# Substitutions in an antibody against a putative methyltransferase

Our target was a putative methyltransferase from Sandaracinus amylolyticus: MAKPRARDPEETPPFERVQALVKRIPRGRVATYGQLSRMIDGRLTPVGVGWAIRAASDAIPWQRVVGAKGRISTEREHPGLQREMLESEGVRFDDEGRVDLERHGWEPSVR

Our starting antibody Fv, numbered sequentially along each chain: VH: QVKLVQSGAEVKKPGASVKVSCKASGYTFTSYNMAWVRQAPGQGLEWIGEIAPRYGFTNYAQKFQGRATMTADTSTSTVYMELSSLRSEDTAVYYCARVDFALAVFDVWGQGTTVTVSS VL: DIQMTQSPSSLSASVGDRVTITCQASQDDDTVLNWYQQKPGKAPKLLIYYTYKLHSGVPSRFSGSGSGTDYTFTISSLQPEDIATYYCQQVSIFSSTFGGGTKVEIK

Structure prediction before any mutation:
């Protein structure tokens, strides 16, 4: 899988590429931060993906991005909000409060 | 050369506030985040929080939420960290560190600022 | 709120010995794990990032490995200049946590 690469001080992070991918996640589906990192060949770590999403949160479906194993990642800042938004899209949560990634995981087409 | 220069040592009484500065040079200030980490005498490193100067976004450790406030001034390439309601256990060396958020590393550190809280 | 358990808290070894330090995270998340060296009176210095990658200028006797919740830092042949305290660091989307540190001394 893609590895994060050393950052050239003059190179800007590929935030726009992550943001474009997030816009493609369908309603009722989710992607993980790690999945998005791999889709851009590790140009950002999963942590860097999180910063890219936060930078455009008012313009992209940020609620469709979750942590490893379906963990809700925004509870500290917005208790219950991400889950509420995802449930309104038909997403199911298990008894531990995680999204079922087998059911709701985004599988983008390869073209 | 990338460099972070912090403000000088502070002595404070319990209940006061302290504001430490960290001036960056040698790189594009808004292309990196800045973290604050403290170290009490004889103790380990403790992350306080992080700010993204480009956007003004912040993250704080739960322990410091409500007491620590970070700001950035892009015109002077300076980050500030203010800690309020000081106690003796806040006595520590306070470091700023540049964060390469693409790699999630703290790659350049300031020299540290000693804050002493005593009655 | 991820906890990092670093072991041991201190150790003594002879020049040339292999030294191993471990860190365990309280949960496996989309995180990055780094290692820092700190000498007395100095700021920490990045040694290893993303579990195993050496930062520029770091000698090859330093290495890292691990996955999930369990991570290992190794000095293959301890040198006198390696006397320091070593810290692991987990970085997550919204926070970071350092391990408690390991003080390494020469016998």
């Amino acid at each position: 899988m893609a590895k994060p690469r050393a950052r050239d001080p003059e190179e800007t992070p590929p935030f726009e590429r992550v943001q474009a991918l997030v816009k493609r996640i369908p309603r009722g589906r989710v992607a993980t931060y790690g999945q998005l990192s791999r889709m851009i060949d590790g140009r950002l770590t999963p942590v860097g993906v999180g910063w890219a999403i936060r930078a455009a949160s008012d313009a992209i479906p940020w609620q469709r991005v979750v942590g490893a194993k379906g963990r809700i990642s925004t509870e500290r800042e917005h208790p219950g909000l991400q889950r509420e938004m995802l449930e309104s899209e038909g997403v199911r949560f298990d008894d531990e409060g995680r999204v079922d990634l087998e059911r709701h995981g985004w599988e983008p087409s390869v073209r | 050369q990338v460099k972070l220069v912090q403000s000088g040592a502070e002595v404070k009484k319990p209940g006061a506030s302290v504001k430490v500065s960290c001036k960056a040079s040698g790189y594009t200030f808004t292309s990196y985040n800045m973290a604050w980490v403290r170290q009490a005498p004889g103790q380990g490193l403790e992350w306080i929080g992080e700010i993204a100067p480009r956007y003004g976004f912040t993250n704080y450790a739960q322990k410091f939420q409500g007491r620590a406030t970070m700001t950035a001034d892009t015109s002077t390439s300076t980050v500030y960290m203010e800690l309020s309601s000081l106690r003796s256990e806040d006595t520590a060396v306070y470091y700023c560190a540049r964060v390469d958020f693409a790699l999630a590393v703290f790659d350049v550190w300031g020299q540290g600022t000693t804050v002493t809280v005593s009655s | 709120d991820i906890q990092m358990t670093q072991s041991p808290s201190s150790l003594s070894a002879s020049v040339g010995d292999r030294v191993t330090i471990t860190c365990q995270a309280s949960q496996d998340d989309d995180t990055v794990l780094n290692w820092y060296q700190q000498k007395p009176g100095k700021a920490p210095k990045l040694l290893i990032y993303y579990t195993y990658k050496l930062h520029s200028g770091v000698p090859s006797r330093f290495s890292g490995s691990g996955s999930g919740t369990d991570y290992t830092f190794t000095i293959s042949s301890l040198q006198p200049e390696d006397i320091a305290t070593y810290y692991c660091q987990q970085v997550s989307i919204f926070s970071s946590t350092f391990g408690g540190g390991t003080k390494v001394e020469i016998k």

Every structure and outcome here was computed, and none was measured.

## Round 1: heavy T to D at position 58, light F to N at position 94

Let's begin with heavy T58, whose backbone hydrogen-bonded to target R54, and light F94, which rested against target S73 and T74. With both substitutions in place, the binder appeared to match the baseline, our starting design, in predicted binding.

Heavy D58 made no lasting contact and light N94 only grazed target R76. Contacts gained elsewhere may have compensated. We kept neither.

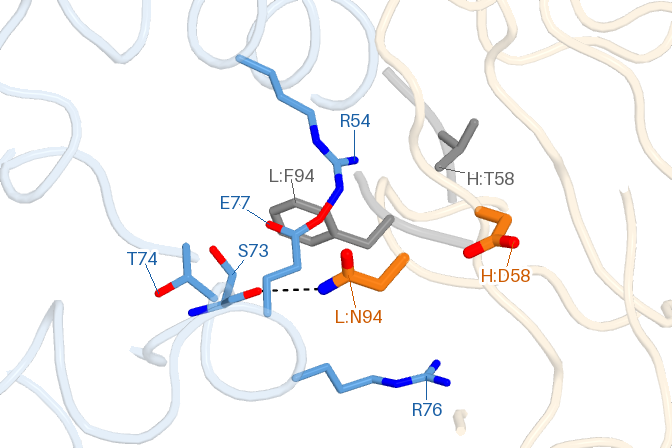
Light F to N at position 94 and heavy T to D at position 58 near target R54, S73, T74 and R76, with old side chains gray, new ones orange and target residues blue. Only one of the repeated predictions is pictured each time, with dashes for its possible hydrogen bonds; the text goes by what most predictions agree on, which may be fewer bonds.

## Round 2: heavy S to E at position 31, light I to R at position 93

Heavy S31 hydrogen-bonded through its backbone to target R7, and light I93 leaned on target Y33. The pair was predicted to leave binding about the same.

Heavy E31 lost hold of the target, while light R93 reached target Y33 and G50 and hydrogen-bonded to S73. Loss and gain perhaps cancelled, and the baseline stood.

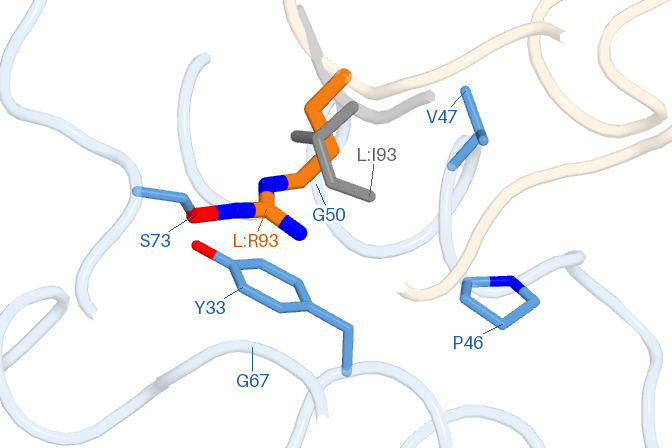
Light I to R at position 93 beside target Y33, G50 and S73.

## Round 3: heavy T to E at position 58, heavy D to E at position 100

Here we revisited heavy T58 and its backbone bond to target R54, along with heavy D100, salt-bridged to target R7. Predicted affinity afterward was essentially unchanged.

Heavy E58 had no stable partner, and the longer heavy E100 just brushed R7. Apparently neither original bond was essential. Both substitutions were dropped.

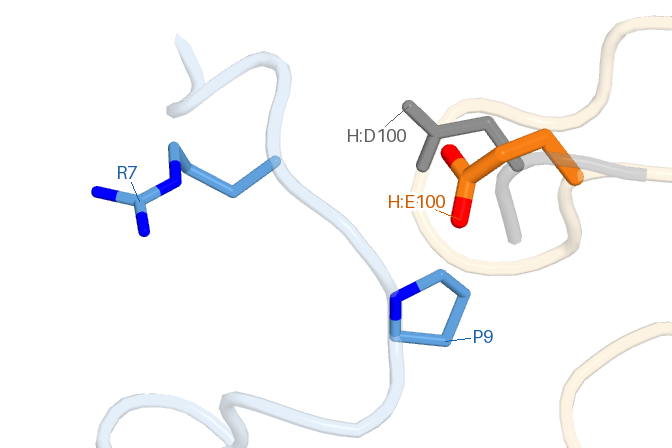
Heavy D to E at position 100 near target R7 and P9.

## Round 4: heavy A to S at position 52, light S to D at position 92

Heavy A52 sat against target W51, while light S92 skimmed target V47. With these substitutions, the modelled binder seemed level with the baseline.

Both new residues touched what the old ones had, and serine was presumably small enough to fit beside the tryptophan. We kept the baseline.

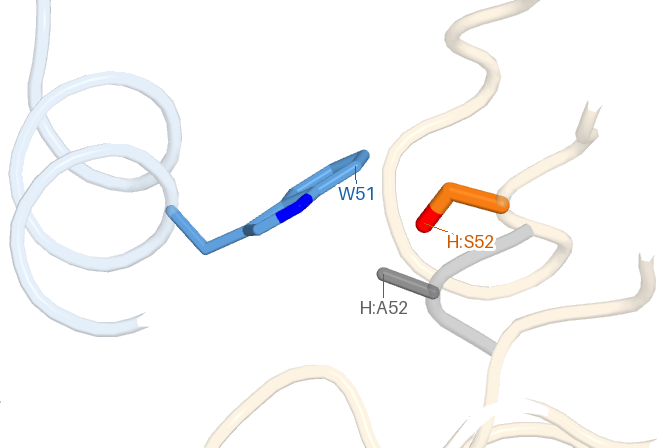
Heavy A to S at position 52 beside target W51.

## Round 5: heavy N to D at position 59, light Y to N at position 52

Heavy N59, in CDR-H2, lay against target W51 and hydrogen-bonded to R54. Light Y52 had no regular partner on the target. Together, the substitutions were predicted to improve binding.

Look at the charges: heavy D59 formed salt bridges with target R54 and R76, while light N52 stayed out of contact. An acid between arginines was the likely explanation, though neither substitution was tried alone. Both entered the new baseline.

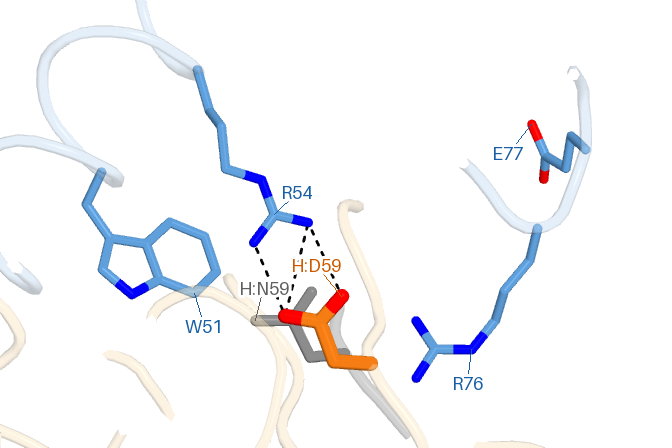
Heavy N to D at position 59 among target W51, R54 and R76.

## Round 6: heavy F to W at position 101, heavy A to F at position 102

In CDR-H3, heavy F101 touched target F15 and W51, and the backbone of heavy A102 hydrogen-bonded to target T45. Computed affinity after the pair stayed about level.

Heavy W101 added target P13, and heavy F102 spread across target R7, E11 through P14, and L44. But heavy A52 left target W51 and heavy D59 neared the like-charged target E77, possibly offsetting the added surface. Neither substitution was retained.

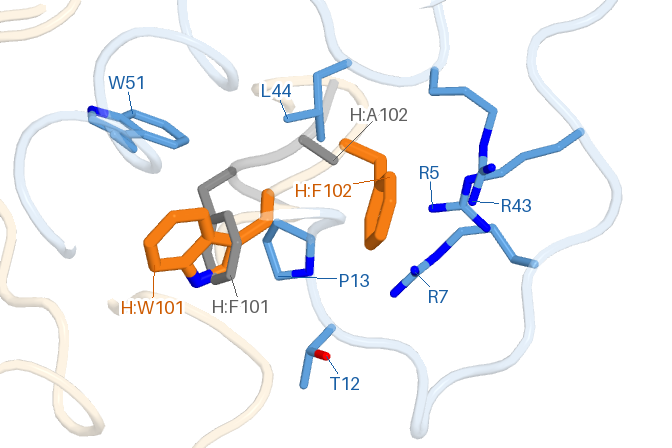
Heavy F to W at position 101 and A to F at position 102 near target P13, L44 and W51, with the old binder overlaid on the new pose.

## Round 7: heavy A to V at position 52, light Y to S at position 50

Heavy A52 bordered target W51, and light Y50 covered target T45 and P46. So substituted, the binder was predicted to fall far short of the baseline.

Light S50 no longer reached the target. Heavy V52 still touched W51, but heavy F57 lost it. Removing the tyrosine ring, or crowding a spot where serine had fitted, could each have been responsible. We discarded both.

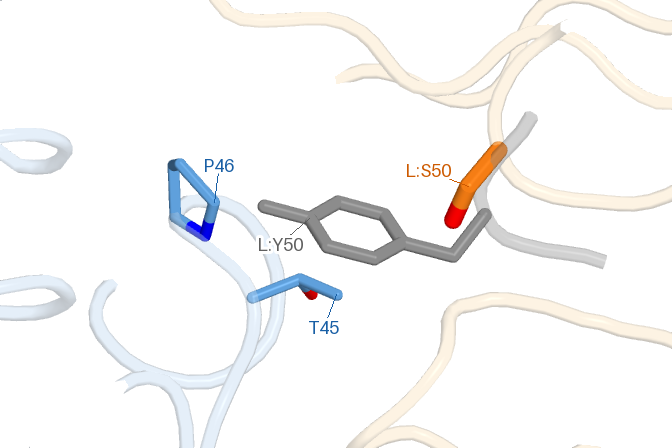
Light Y to S at position 50 near target T45 and P46.

## Round 8: heavy F to R at position 101, light F to Y at position 94

Heavy F101 lay against target F15 and W51, and light F94 now met target R54 and S73. These substitutions strengthened predicted binding.

Heavy R101 kept both aromatic partners, as arginine's long, flat-ended side chain can. Light Y94 contacted target R54, T74 and E77, hydrogen-bonding to E77. Adding a hydroxyl while keeping the ring plausibly helped, although the arginine may have contributed too. This became the baseline.

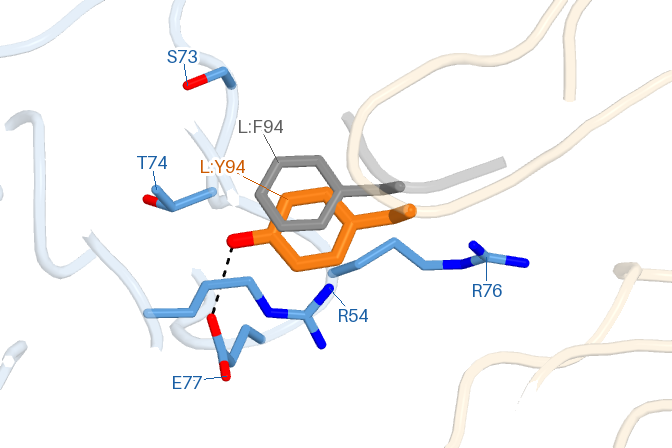
Light F to Y at position 94 among target R54, T74 and E77.

## Round 9: heavy A to L at position 102, light I to D at position 93

Heavy A102 held target T45 through its backbone. Light I93 touched target Y33 and G50, with a backbone bond to R54. Predicted affinity after these substitutions was reduced.

The binder shifted, and heavy L102 reached target P14 and L44. Light D93 gained a backbone bond to target W51 but lost Y33, which isoleucine and arginine had both covered. A short acid may have suited that ring poorly. The baseline stayed.

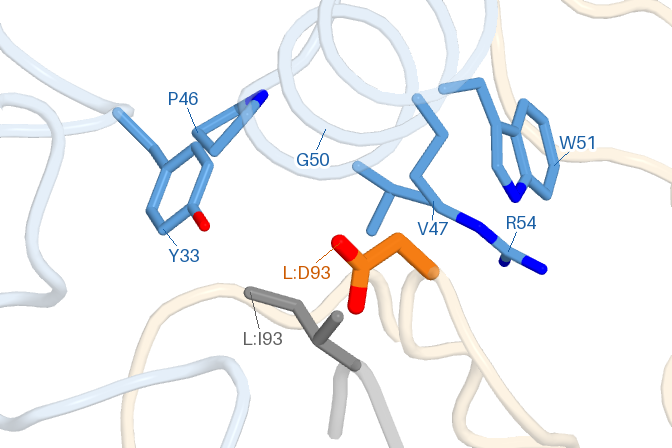
Light I to D at position 93 near target Y33, G50, W51 and R54.

## Round 10: heavy Y to N at position 55, light S to I at position 95

Heavy Y55 rested on target W51 and A55, and light S95 grazed target R76. With both replaced, the binder appeared to equal the baseline in modelled affinity.

Heavy N55 fell out of contact, while light I95 and Y94 settled against R76, perhaps making up the difference. Neither substitution went forward.

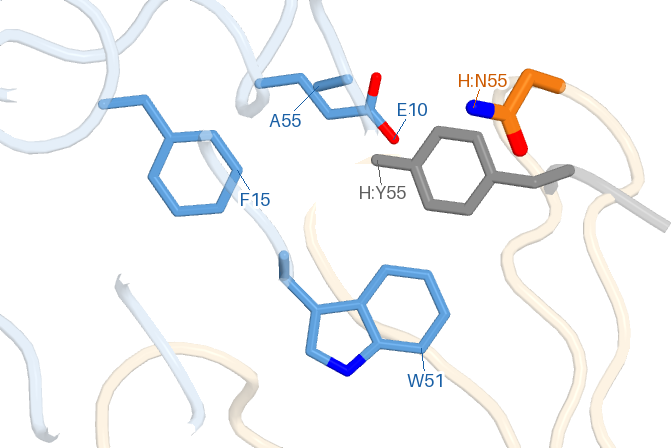
Heavy Y to N at position 55 near target W51 and A55.

## Round 11: heavy Y to H at position 55, light Q to L at position 27

Again we started from heavy Y55, against target W51 and A55, now with light Q27, at the edge of target R71. The pair had no clear effect on predicted binding.

Heavy H55 kept A55 and hydrogen-bonded to target E10, and light L27 lay along R71. Heavy position 55 thus looked tolerant. The baseline remained.

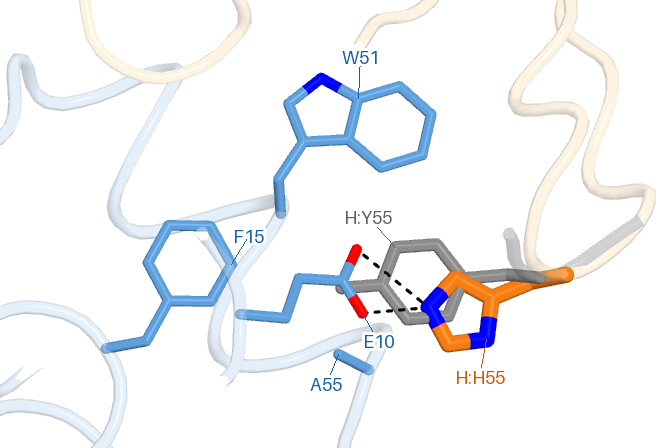
Heavy Y to H at position 55 near target E10 and A55.

## Round 12: heavy N to L at position 33, heavy V to Y at position 105

Heavy N33, in CDR-H1, touched target W51, whereas heavy V105 made no consistent target contact. Computed affinity after the two substitutions improved.

Heavy L33 stayed on W51, joined by heavy V99 and A104, while heavy A52 and R101 moved off it. Leucine probably suited the broad indole ring better than a polar amide did. Heavy Y105 remained out of contact but could have helped shape CDR-H3. Both joined the baseline.

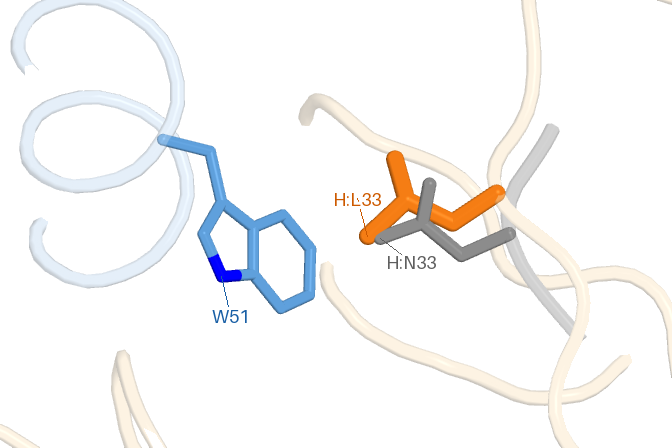
Heavy N to L at position 33 beside target W51.

## Round 13: heavy L to T at position 103, light S to Y at position 95

Heavy L103 only brushed target T45, as light S95 did target R76. Carrying these substitutions, the binder was predicted to do about as well as the baseline.

Heavy T103 stayed marginal, light Y95 leaned on R76, and heavy R54 formed a salt bridge with target E11. These contacts, perhaps too peripheral, brought no evident gain, and we kept the baseline.

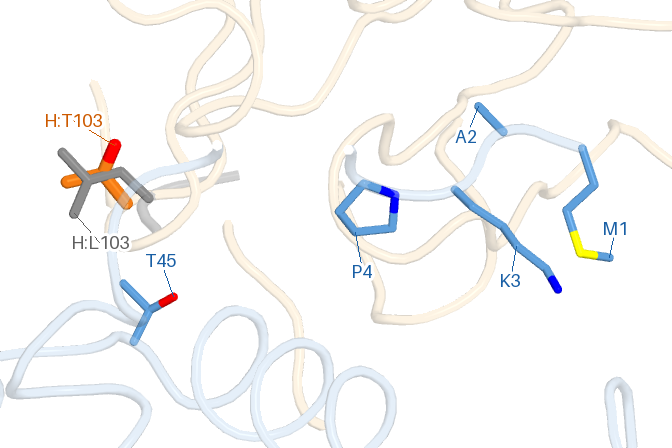
Heavy L to T at position 103 near target P4 and T45.

## Round 14: heavy D to Q at position 59, heavy A to Y at position 102

Heavy D59 was salt-bridged to target R54, and heavy A102 made its backbone bonds to target T45. The substitutions were predicted to weaken binding.

The binder moved, and neutral heavy Q59 hardly met R54. Heavy Y102 kept the T45 bonds and added target T12, P14, F15 and L44. Since phenylalanine had been tolerated there, the lost charge was the likelier cause. We rejected both.

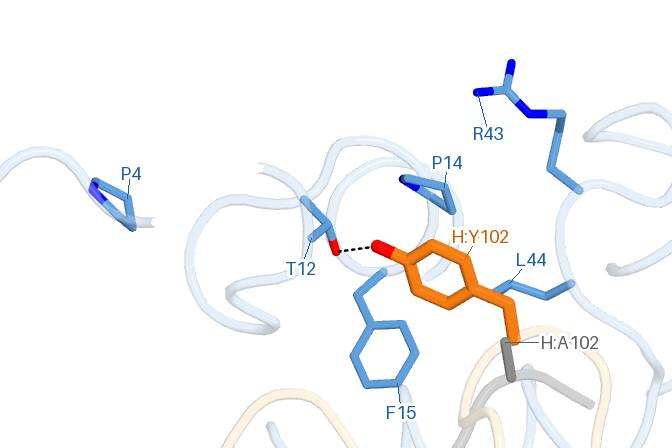
Heavy A to Y at position 102 among target T12, P14, F15 and L44.

## Round 15: heavy F to I at position 57, heavy A to P at position 104

Heavy F57 lay across target W51 and R54, and heavy A104 touched target V47 and W51. Predicted affinity after this pair dropped sharply.

Heavy I57 kept its partners and added target A55, but heavy P104 and V99 lost W51, and heavy D59 lost its salt bridge. The missing ring or a proline-constrained loop could have been to blame. The baseline held.

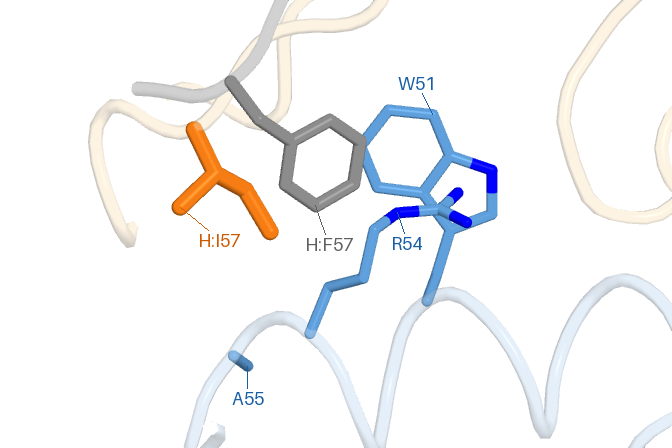
Heavy F to I at position 57 beside target W51, R54 and A55.

## Round 16: heavy F to V at position 57, heavy L to S at position 103

Heavy F57 spanned target W51 and R54, while heavy L103 skirted target T45. With these substitutions in place, the binder appeared to trail the baseline in predicted binding.

Heavy V57 touched target W51, R54 and A55, and heavy S103 made only glancing contacts. The binder repositioned, with heavy V99 leaving target W51 and heavy R101 leaving target F15. Valine perhaps could not replace a flat ring. Neither was kept.

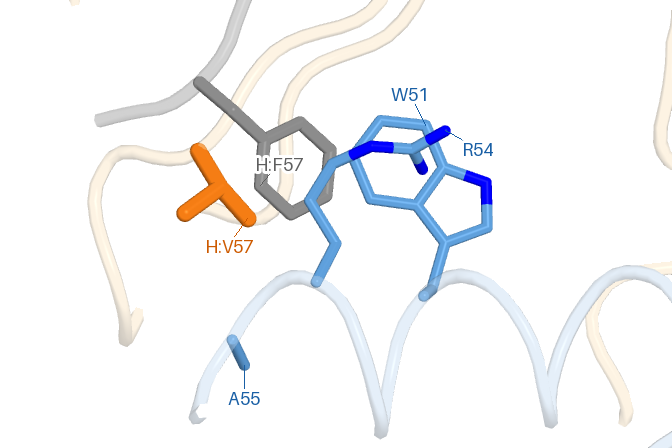
Heavy F to V at position 57 beside target W51, R54 and A55.

## Round 17: heavy F to I at position 57, heavy L to Y at position 103

Once more, heavy F57 covered target W51 and R54, and heavy L103 grazed target T45. This pair greatly weakened predicted binding.

Heavy I57 met target W51, R54 and A55, and heavy Y103 pressed against T45, but heavy V99 and A104 lost W51. Every replacement of heavy F57 had fared worse, suggesting its ring mattered, though each came with a CDR-H3 substitution. We dropped both.

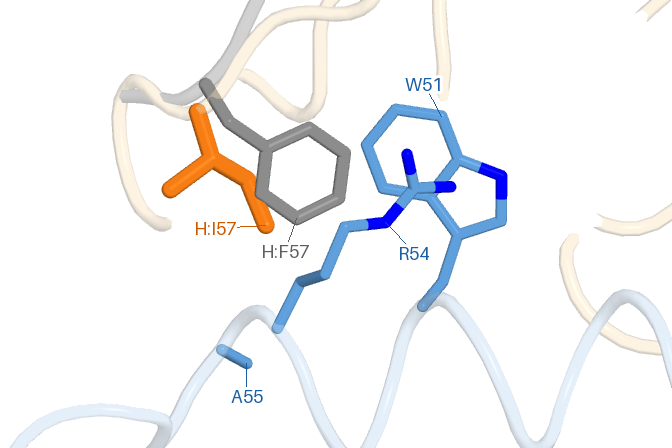
Heavy F to I at position 57 with target W51, R54 and A55.

## What this target wants from a binder

The best design came from round 12 and was predicted to bind far better than the start, with a confidently modelled interface. It carried heavy L33, D59, R101 and Y105, and light N52 and Y94.

Its sequence was: VH: QVKLVQSGAEVKKPGASVKVSCKASGYTFTSYLMAWVRQAPGQGLEWIGEIAPRYGFTDYAQKFQGRATMTADTSTSTVYMELSSLRSEDTAVYYCARVDRALAYFDVWGQGTTVTVSS VL: DIQMTQSPSSLSASVGDRVTITCQASQDDDTVLNWYQQKPGKAPKLLIYYTNKLHSGVPSRFSGSGSGTDYTFTISSLQPEDIATYYCQQVSIYSSTFGGGTKVEIK

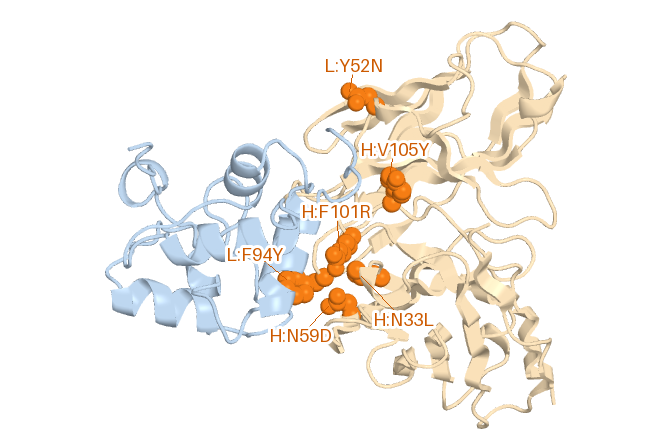
The whole final complex, with the target pale blue, the binder pale orange and side chains that differ from the start as orange spheres.

So what did the predictions favor, remembering that substitutions always came in pairs? Around target W51, they favored nonpolar side chains: leucine at heavy 33, the ring of heavy F57, and compact heavy V99 and A104. Facing the target's arginines, they favored acids, with heavy D59 on R54, light D29 on R71 and light D1 on R76.

They also favored tyrosine at light 94 to bond with target E77, a ring at light 50 over target T45 and P46, and enough reach at light 93 to cover target Y33. Arginine at heavy 101 served against target F15. At heavy 102, the backbone held target T45, and alanine sufficed.

The predictions argued against pairs that removed the rings at heavy 57 or light 50, neutralized heavy 59, or put aspartate at light 93. Valine at heavy 52, proline at heavy 104 and tyrosine at heavy 103 shared suspicion for the largest losses. And simply touching more of the target, as bulky residues at heavy 102 did, brought no predicted gain.